A phenylalanine on a loop of the target, a bacterial YbaK/aminoacyl-tRNA synthetase-associated domain-containing protein, offered an aromatic ring for an 83-residue minibinder to rest against. All structures and binding outcomes here came from computation, and none was measured.

Target sequence: MKKQLLFNFLAEHQLPYQLHEHEPVFTVEEGKHLSASINGAHSKNLFLKDKKKNFFLVSILEHKRVNLKQLSKIYGKGGLSFASAEELDEKLKLTPGSVTPYALLNDIEQKIVFILDEDFLTFEIVNFHPLQNDLTVSMSIGSFLRFFQLIHHQINIIQIPIL

Starting binder: RREERVKAFFDAVDRAVKIINERGDQELLQEFFESLFFSGIPSSIEDFTDEQLIRLARQLIELFRDDPELRAIFEAALERLLQ

Structure prediction before any mutation:
């Protein structure tokens, strides 16, 4: 997945963003300093599947951990588990460490269910990687939501069950 | 070959995911995927260098230092990468 396709799309549709370039991070403590230096909500992004091979992308606030058992009572058939690295590469051309909702730009058939933590709506600014995890894109929550309207991708905004 | 080593590493990742799923340990599974999330990691599997895979394998061996079954998976992956 090439990040330039995302940036060209954002520019073409006049979606304001700020790009933050940061040094490689190799420890939890370095990651905390990086998050603290960039204003707004920070995210964790999961790529999941159910027993029927339906796929879900879940974006949550970075300090949360999803309760998959409870989430599967709302989504999926037969329970939810993490998709394999092979499935992630096939469906989104991403590695496990690079999952981002911006990759849904390439889900042209809209086969991946996108689930967004409703707590993002309490923030003015949201932060996600732009298909490259040494970069962070800051967008207003409004521009972020509008991105999905422009790519015609439904957003399922819920209070995500947590562990 | 590099393509084969990259594939073998991510096959090891998928084996680990299967084991952790069978245990029902959602916290370990999320911790495992969080440890794969580093700044500078390529977005495409084919773009990984041997140095990046060696670093990941060592980090996963440390993560699983008290879990011989999972640790052995990444020790074998590291050994293959160092050849």
């Amino acid at each position: 997945m090439k990040k330039q396709l995302l940036f060209n799309f954002l520019a073409e549709h006049q979606l304001p963003y700020q790009l933050h370039e940061h040094e490689p991070v190799f420890t939890v403590e370095e990651g905390k300093h990086l998050s603290a230096s960039i204003n707004g909500a920070h995210s964790k992004n999961l790529f999941l599947k159910d027993k029927k091979k339906n796929f879900f992308l879940v974006s949550i606030l970075e300090h949360k951990r999803v309760n998959l058992k409870q989430l599967s009572k709302i989504y999926g058939k037969g329970g939810l588990s993490f998709a394999s690295a092979e499935e992630l590469d096939e469906k989104l051309k991403l590695t496990p460490g690079s999952v981002t909702p911006y990759a849904l730009l390439n889900d042209i058939e809209q086969k991946i269910v996108f689930i967004l933590d409703e707590d993002f709506l309490t923030f003015e600014i949201v932060n996600f990687h732009p298909l490259q995890n040494d970069l962070t894109v800051s967008m207003s929550i409004g521009s972020f939501l509008r991105f999905f309207q422009l790519i015609h991708h439904q957003i399922n905004i819920i209070q995500i069950p947590i562990l | 070959r590099r393509e084969e080593r990259v594939k073998a590493f991510f096959d090891a990742v998928d084996r680990a995911v299967k084991i952790i799923n069978e245990r029902g340990d959602q916290e370990l599974l999320q911790e495992f995927f969080e440890s794969l999330f580093f700044s500078g990691i390529p977005s495409s599997i084919e773009d990984f260098t041997d140095e990046q895979l060696i670093r990941l394998a060592r980090q996963l061996i440390e993560l699983f230092r008290d879990d011989p079954e999972l640790r052995a998976i990444f020790e074998a992956a590291l050994e293959r990468l160092l050849q």

That residue, target Phe82, met the binder's second helix, which also reached target Lys44, Arg65 and His129. The binder's first helix lay against target Ala85, and the loop after its second helix ran past target Thr95 and Asn133. Each candidate carried mutations in the binder and was compared with the parent, the best design up to that point.

## Candidate 1: position 14

The first mutation put glutamine in place of Asp14, a first-helix residue that packed against target Ser84 and Ala85 and hydrogen-bonded to the Ala85 backbone. With this change, the binder was predicted to bind worse, and the parent stayed. No reliable pose emerged. Target Ala85 lay at the start of a helix, where exposed backbone NH groups may have suited a short carboxylate better than a longer, neutral amide.

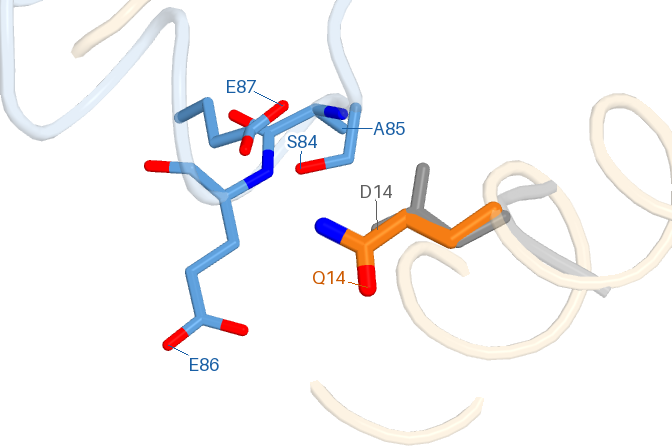
Glutamine in place of Asp14, laid onto the parent's pose by target Ser84 and Ala85, with the old side chain gray, the new one orange and target residues blue. These views use one predicted model apiece and draw its polar contacts as dashes; the text goes by what most predictions agree on, which may be fewer bonds.

## Candidate 2: positions 37 and 42

Tyrosine went in place of Phe37, which touched target Gly97 and His129 from the second helix, and aspartate in place of loop residue Pro42, whose backbone bonded to target Thr95. For this variant, predicted affinity held about steady, and neither mutation was kept. Tyr37 retained His129 but left Gly97, while Asp42 made the same backbone bond. Preserving an aromatic ring and a main-chain contact probably explained the tolerance.

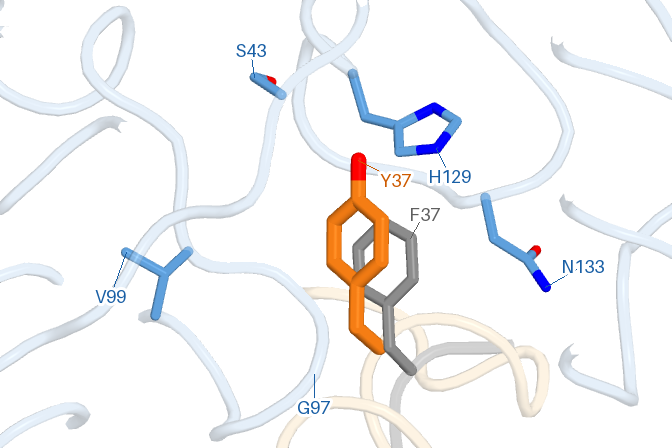
Tyrosine in place of Phe37, with target Gly97 and His129.

## Candidate 3: positions 35 and 40

This candidate had valine in place of second-helix Ser35, which made no lasting target contact, and arginine in place of loop residue Gly40, which grazed target Asn133 and Asp134. The effect on predicted binding was strongly positive, and it became the parent.

Val35 packed against target Val28. Arg40 lay along target Val25, His129 and Asn133, hydrogen-bonding to the target's Ser35, His129 and Gly31 backbone. Both mutations apparently filled unused space, one with a nonpolar branch and the other with a long hydrogen-bond donor, so their shares could not be separated.

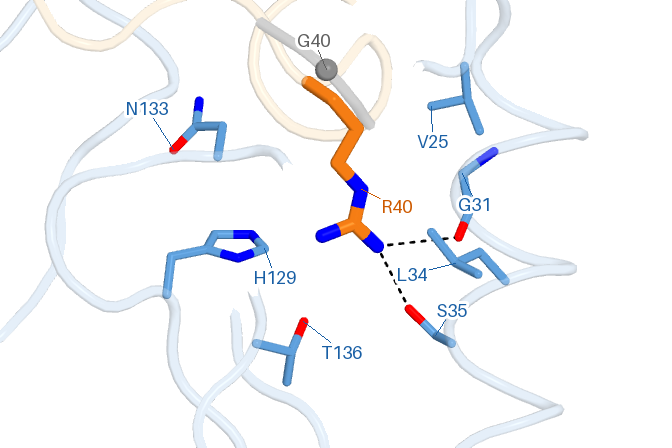
Arginine in place of Gly40, with the old binder laid onto the new pose, near target Val25, Gly31, Ser35 and His129.

## Candidate 4: positions 10 and 29

Serine in place of Phe10 altered a first-helix contact with target Ala85 and Pro96, and alanine in place of Leu29 a second-helix contact with target Phe82. The pair was computed to be unfavorable for binding and was dropped. Ser10 only brushed Ala85, although Ala29 still reached Phe82. Shrinking two hydrophobic side chains likely left less nonpolar surface buried.

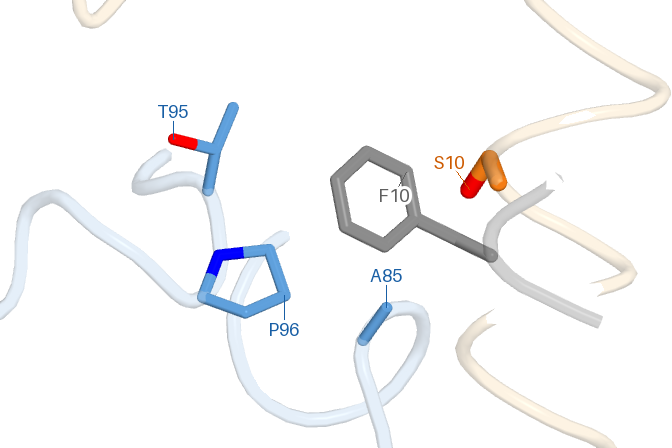
Serine in place of Phe10, with target Ala85, Thr95 and Pro96.

## Candidate 5: positions 14 and 41

Here tyrosine stood in place of Asp14, the partner of target Ser84 and Ala85, and phenylalanine in place of loop residue Ile41, whose backbone bonded to target Asn133. These mutations rendered the binder a far weaker partner in the prediction, and the parent stood. The model could not place it with confidence. Losing the aspartate was a plausible cause, given the first candidate, but either ring could have been too bulky.

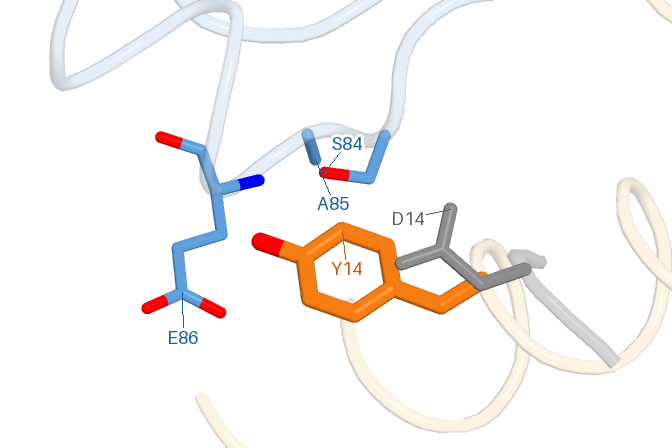
Tyrosine in place of Asp14, with target Ser84, Ala85 and Glu86.

## Candidate 6: position 41

Leucine was tried in place of Ile41, again the loop residue bonded through its backbone to target Asn133. With this mutation, the binder was expected to bind better, and it became the parent. The backbone bond persisted, while binder Phe33 gained packing on target Lys44 and Leu46 and binder Leu36 left target Pro96. Moving the side chain's branch away from the backbone may have let the loop and helix settle differently.

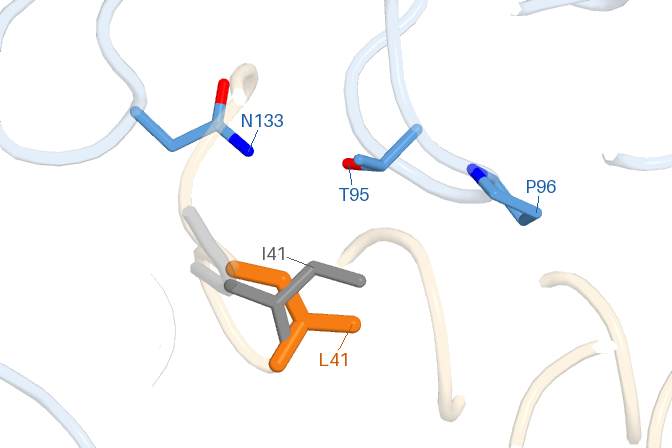
Leucine in place of Ile41, with target Thr95, Pro96 and Asn133.

## Candidate 7: position 14

Serine went in place of Asp14, which in this parent touched target Ser84 and bonded to the target's Ala85 backbone. Modelled affinity declined for the variant, which was set aside. Ser14 kept the hydrogen bond but lost Ser84, and binder Phe10 came away from Ala85. A hydroxyl evidently could not match the aspartate, suggesting that charge or reach mattered as well as the bond.

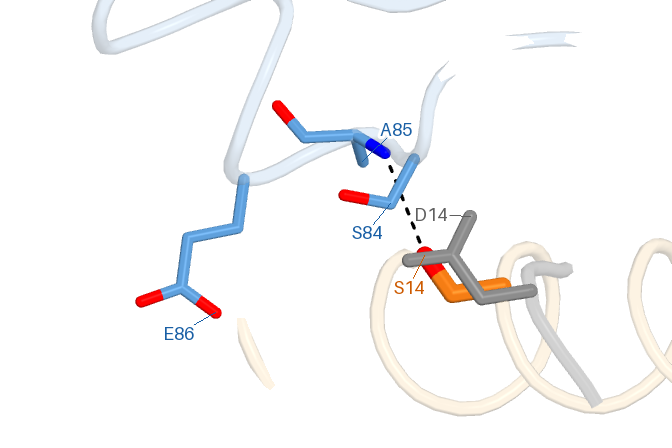
Serine in place of Asp14, with target Ser84, Ala85 and Glu86.

## Candidate 8: positions 29, 34 and 59

This candidate combined isoleucine in place of Leu29, arginine in place of Glu34 and threonine in place of Gln59. Leu29 had rested on target Phe82, second-helix Glu34 had formed salt bridges with target Lys44 and Arg65, and third-helix Gln59 had bonded to the target's Phe26 backbone. The computed effect on binding was strongly negative, so the parent remained.

Ile29 still met Phe82, and Thr59 skimmed Phe26. Arg34 touched target Val28 but brought positive charge close to target Lys32 and Arg65. Trading salt bridges for repulsion was the likeliest cost, though it was not tested alone.

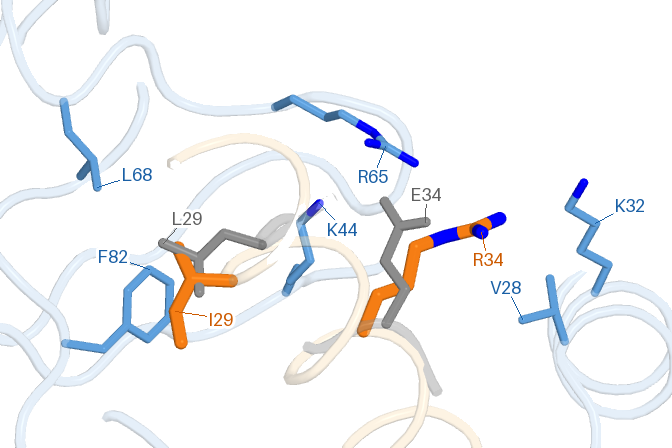
Arginine in place of Glu34 and isoleucine in place of Leu29, with target Lys32, Lys44, Arg65 and Phe82.

## Candidate 9: positions 30 and 40

Asparagine was put in place of Gln30, which packed on target Arg65 from the second helix, and glutamate in place of Arg40, with its bonds to target Gly31, Ser35 and His129. The combination was predicted to be highly unfavorable for binding and was discarded. Asn30 kept Arg65 and added a bond to the target's Val66 backbone. Glu40 found target His22 but lost the arginine's hydrogen bonds, probably because a shorter acceptor could not replace a long donor.

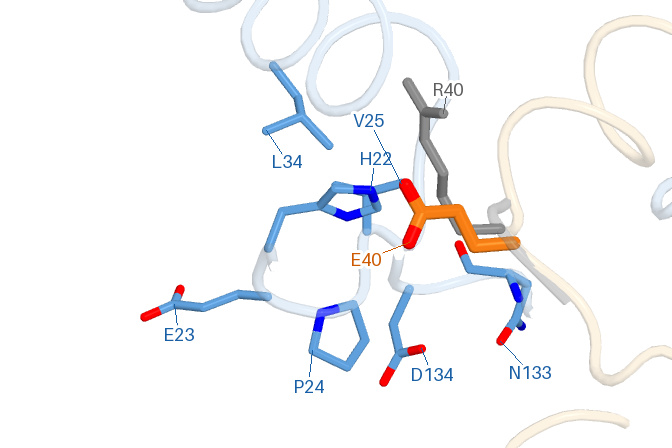
Glutamate in place of Arg40, with target His22, Val25 and Asn133.

## Candidate 10: positions 21 and 76

The mutations were glutamine in place of first-helix Asn21, which just reached target Ser81, and arginine in place of fourth-helix Ala76, which had no regular target contact. They rendered the binder tighter-binding in the model, and both passed into the new parent. Gln21 packed on Ser81 and bonded to the target's Phe82 backbone, while binder Gln26 gained a bond to target Asn67. Arg76 stayed off the interface, so glutamine's extra reach seemed the likelier explanation.

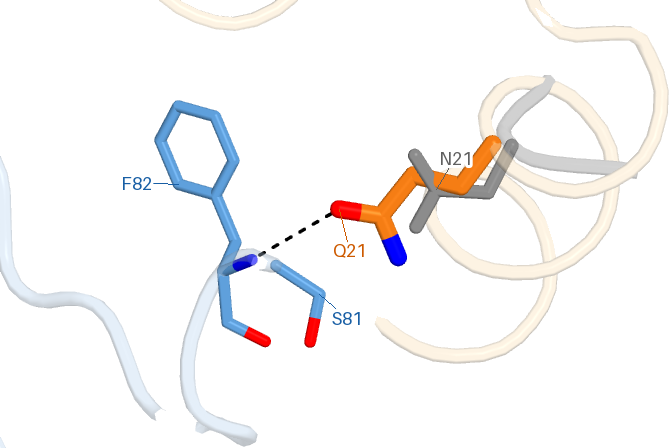
Glutamine in place of Asn21, with target Ser81 and Phe82.

## Candidate 11: positions 37 and 41

Threonine in place of Phe37 changed the ring lying on target Ser43, Lys44 and His129, and lysine in place of Leu41 changed the residue bonded to target Asn133. With both made, the binder was predicted to bind much worse, and neither was retained. Thr37 touched only target Gly97, and binder Phe33 lost target Lys44 and Leu46, although Lys41 kept the backbone bond. A missing ring, a new charge in the loop, or both could have loosened the packing.

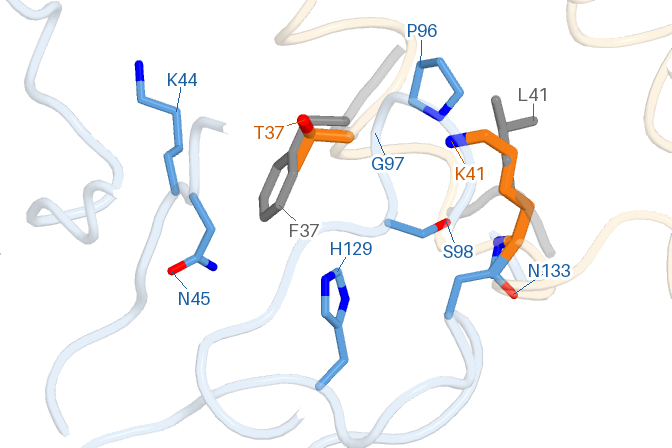
Threonine in place of Phe37 and lysine in place of Leu41, with target Lys44, Gly97, His129 and Asn133.

## Candidate 12: positions 14, 41 and 45

Leucine went in place of Asp14, phenylalanine in place of Leu41 and valine in place of Ile45. The first two had bonded to target Ala85 and Asn133, respectively, while loop residue Ile45 grazed target Asp89 and Thr95. For this variant, computed affinity fell sharply, and the parent was kept. No dependable pose was found. Leucine's side chain could not make the aspartate's hydrogen bond, but as in candidate 5, Phe41 clouded the interpretation.

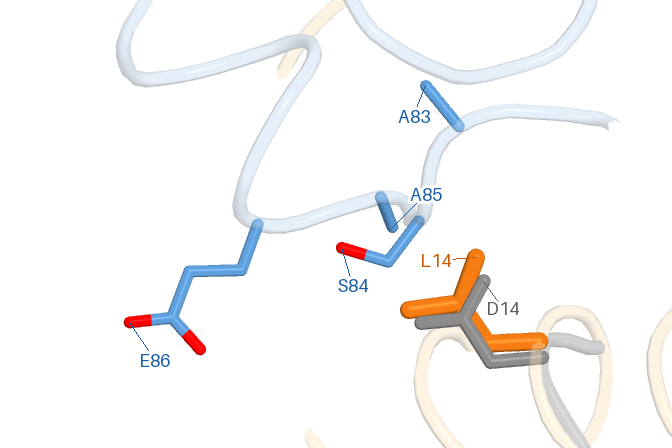
Leucine in place of Asp14, laid onto the parent's pose, with target Ser84 and Ala85.

## Candidate 13: position 43

Alanine was tried in place of the binder's Ser43, a loop residue that paired backbones with target Thr95 and bonded to the target's Leu131 backbone. The predicted effect on binding was roughly neutral, and serine stayed. Ala43 preserved the Thr95 pairing and packed on Leu131 instead. The hydroxyl therefore appeared dispensable, perhaps because a small nonpolar contact compensated.

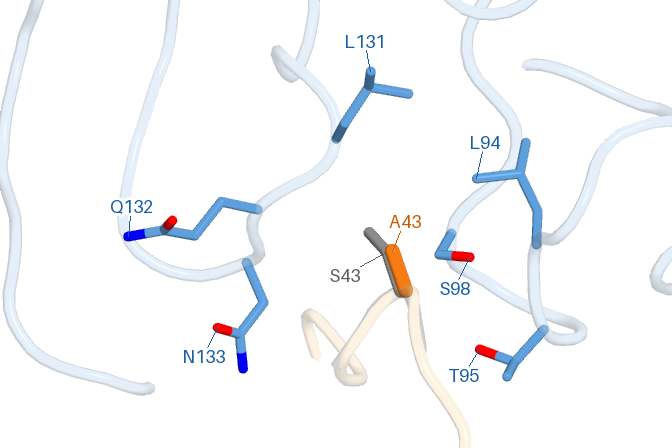
Alanine in place of binder Ser43, with target Thr95 and Leu131.

## Candidate 14: position 38

This candidate had lysine in place of Phe38, a second-helix ring packed among target Val28, Lys32, Lys44 and Glu62. The mutation was modelled as very unfavorable for binding and was not carried forward. Lys38 kept Val28 and formed a salt bridge with Glu62, but lost both target lysines, and binder Phe33 left target Lys44 and Leu46. The site apparently preferred a broad ring against the lysines' hydrocarbon stems to another positive charge.

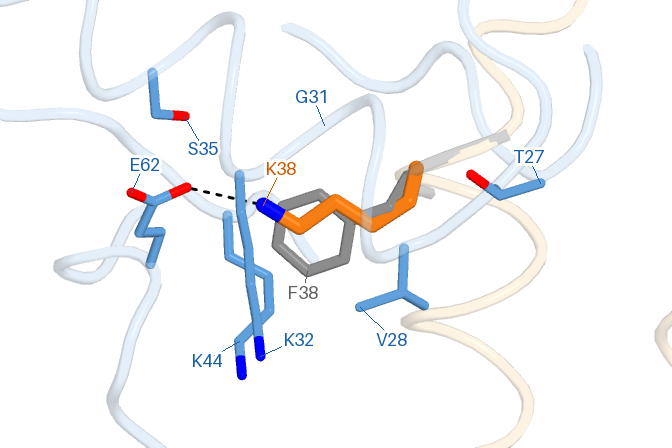
Lysine in place of Phe38, with target Val28, Lys32, Lys44 and Glu62.

## Candidate 15: positions 21 and 55

Phenylalanine stood in place of Gln21, the partner of target Ser81 and Phe82, and glutamate in place of third-helix Arg55, which lay on target Phe26. Together they rendered the binder much less potent at binding in the prediction, leaving the parent unchanged. Phe21 packed on target Leu80 and Ser81 without the bond to Phe82, and Glu55 touched target Phe26 and Thr27. The lost hydrogen bond or the charge reversal may have outweighed the added packing.

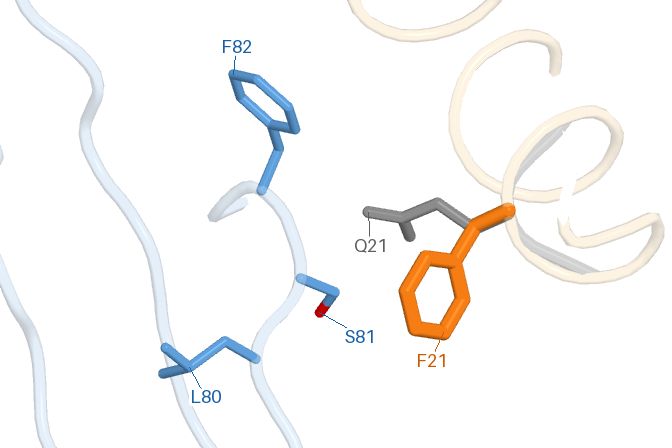
Phenylalanine in place of Gln21, with target Leu80, Ser81 and Phe82.

## Candidate 16: positions 44, 55 and 59

The mutations were arginine in place of Ser44, asparagine in place of Arg55 and alanine in place of Gln59. Loop residue Ser44 had brushed target Thr95, Arg55 had packed on target Phe26, and Gln59 had bonded to that residue's backbone. With all three, the binder was expected to bind better, and it became the parent.

Arg44 only grazed target Met1, Lys2, Lys93 and Thr95. Asn55 kept a faint touch on Phe26, Ala59 had no stable contact, and binder Arg40 gained packing on target Gly31. These contacts did not readily explain the gain.

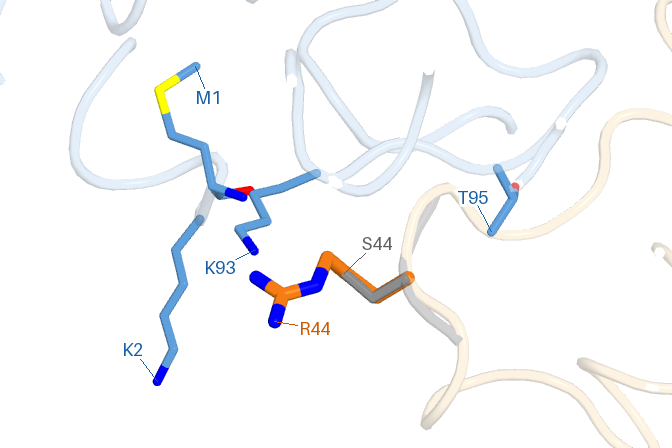
Arginine in place of Ser44, with target Met1, Lys2, Lys93 and Thr95.

## Candidate 17: positions 40 and 55

Leucine went in place of Arg40, and glutamate in place of Asn55, which skimmed target Phe26. In this parent, Arg40 packed on target Val25, Gly31 and Leu34, bonded to Gly31 and His129, and formed a salt bridge with target Glu62. Predicted affinity dropped steeply for the variant, which was not adopted. The binder took a different pose, with neither new residue holding the target. Loss of the arginine's polar network was the probable cause, though Glu55 could have contributed.

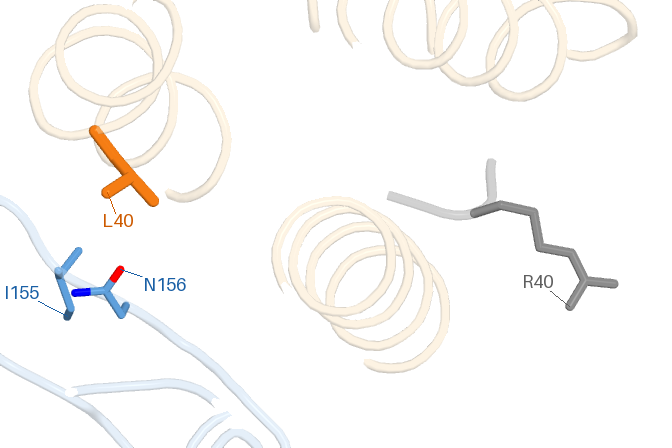
Leucine in place of Arg40, with the old binder laid onto the new pose, near target Ile155 and Asn156.

## Candidate 18: positions 14 and 40

Alanine in place of Asp14 altered the contact with target Ser84 and Ala85, and valine in place of Arg40 altered the network around target Gly31, Glu62 and His129. The modelled effect on binding was severely negative, and the parent stood. The pose changed, leaving Ala14 without a consistent partner and Val40 grazing target Ile155. Removing two well-separated polar anchors probably left too little to fix the binder's orientation.

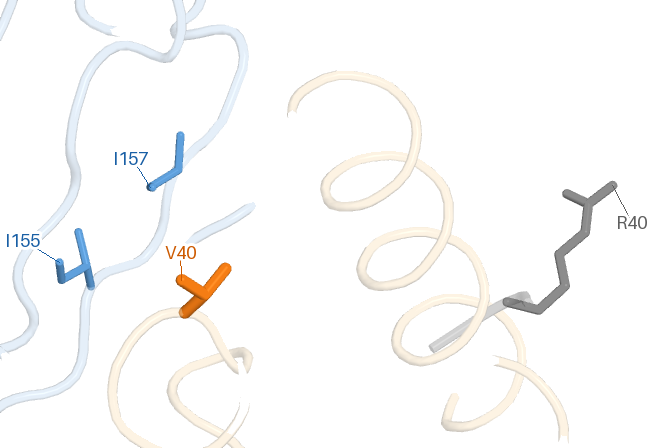
Valine in place of Arg40, with the old binder laid onto the new pose, near target Ile155 and Ile157.

## The resulting design and the target's preferences

Candidate 16 was the best overall, with a confidently modelled interface and far better predicted binding than the start. It carried the mutations to Gln21, Val35, Arg40, Leu41, Arg44, Asn55, Ala59 and Arg76.

Final binder: RREERVKAFFDAVDRAVKIIQERGDQELLQEFFEVLFFSRLPSRIEDFTDEQLINLARALIELFRDDPELRAIFERALERLLQ

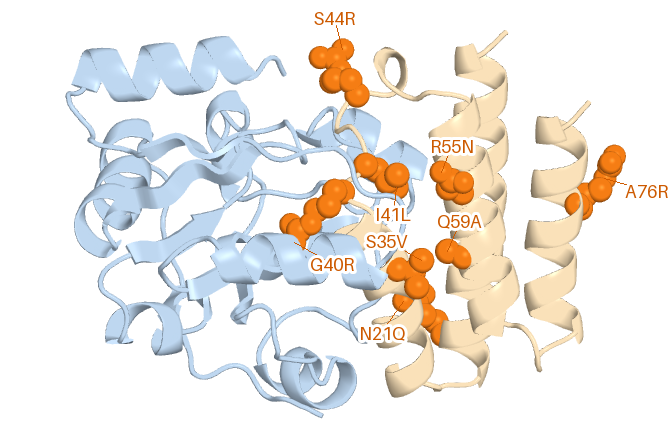
The whole final complex, with the target pale blue, the binder pale orange and side chains that differ from the start as orange spheres.

The predictions favored polar anchors around a hydrophobic core. On the binder, these anchors were aspartate at 14 for the target's Ala85 backbone, glutamine at 21 for its Phe82 backbone, glutamate at 34 for its Lys44 and Arg65, and arginine at 40 for its Gly31, Glu62 and His129. The core drew on binder Phe10, Leu29, Phe33, Val35, Phe38 and an aromatic ring at 37. Binder positions 41 to 43 held the target through backbone bonds, with leucine preferred at 41 and some latitude at 42 and 43. The third helix's contacts with target Phe26 appeared expendable.

The evidence was cleanest for Asp14, Phe38 and Leu41, since the other preferences rested on combined mutations or contacts alone. The predictions argued against replacing Asp14 or Arg40, shrinking the core side chains, and putting positive charge at binder positions 34 or 38, beside the target's lysines and arginine.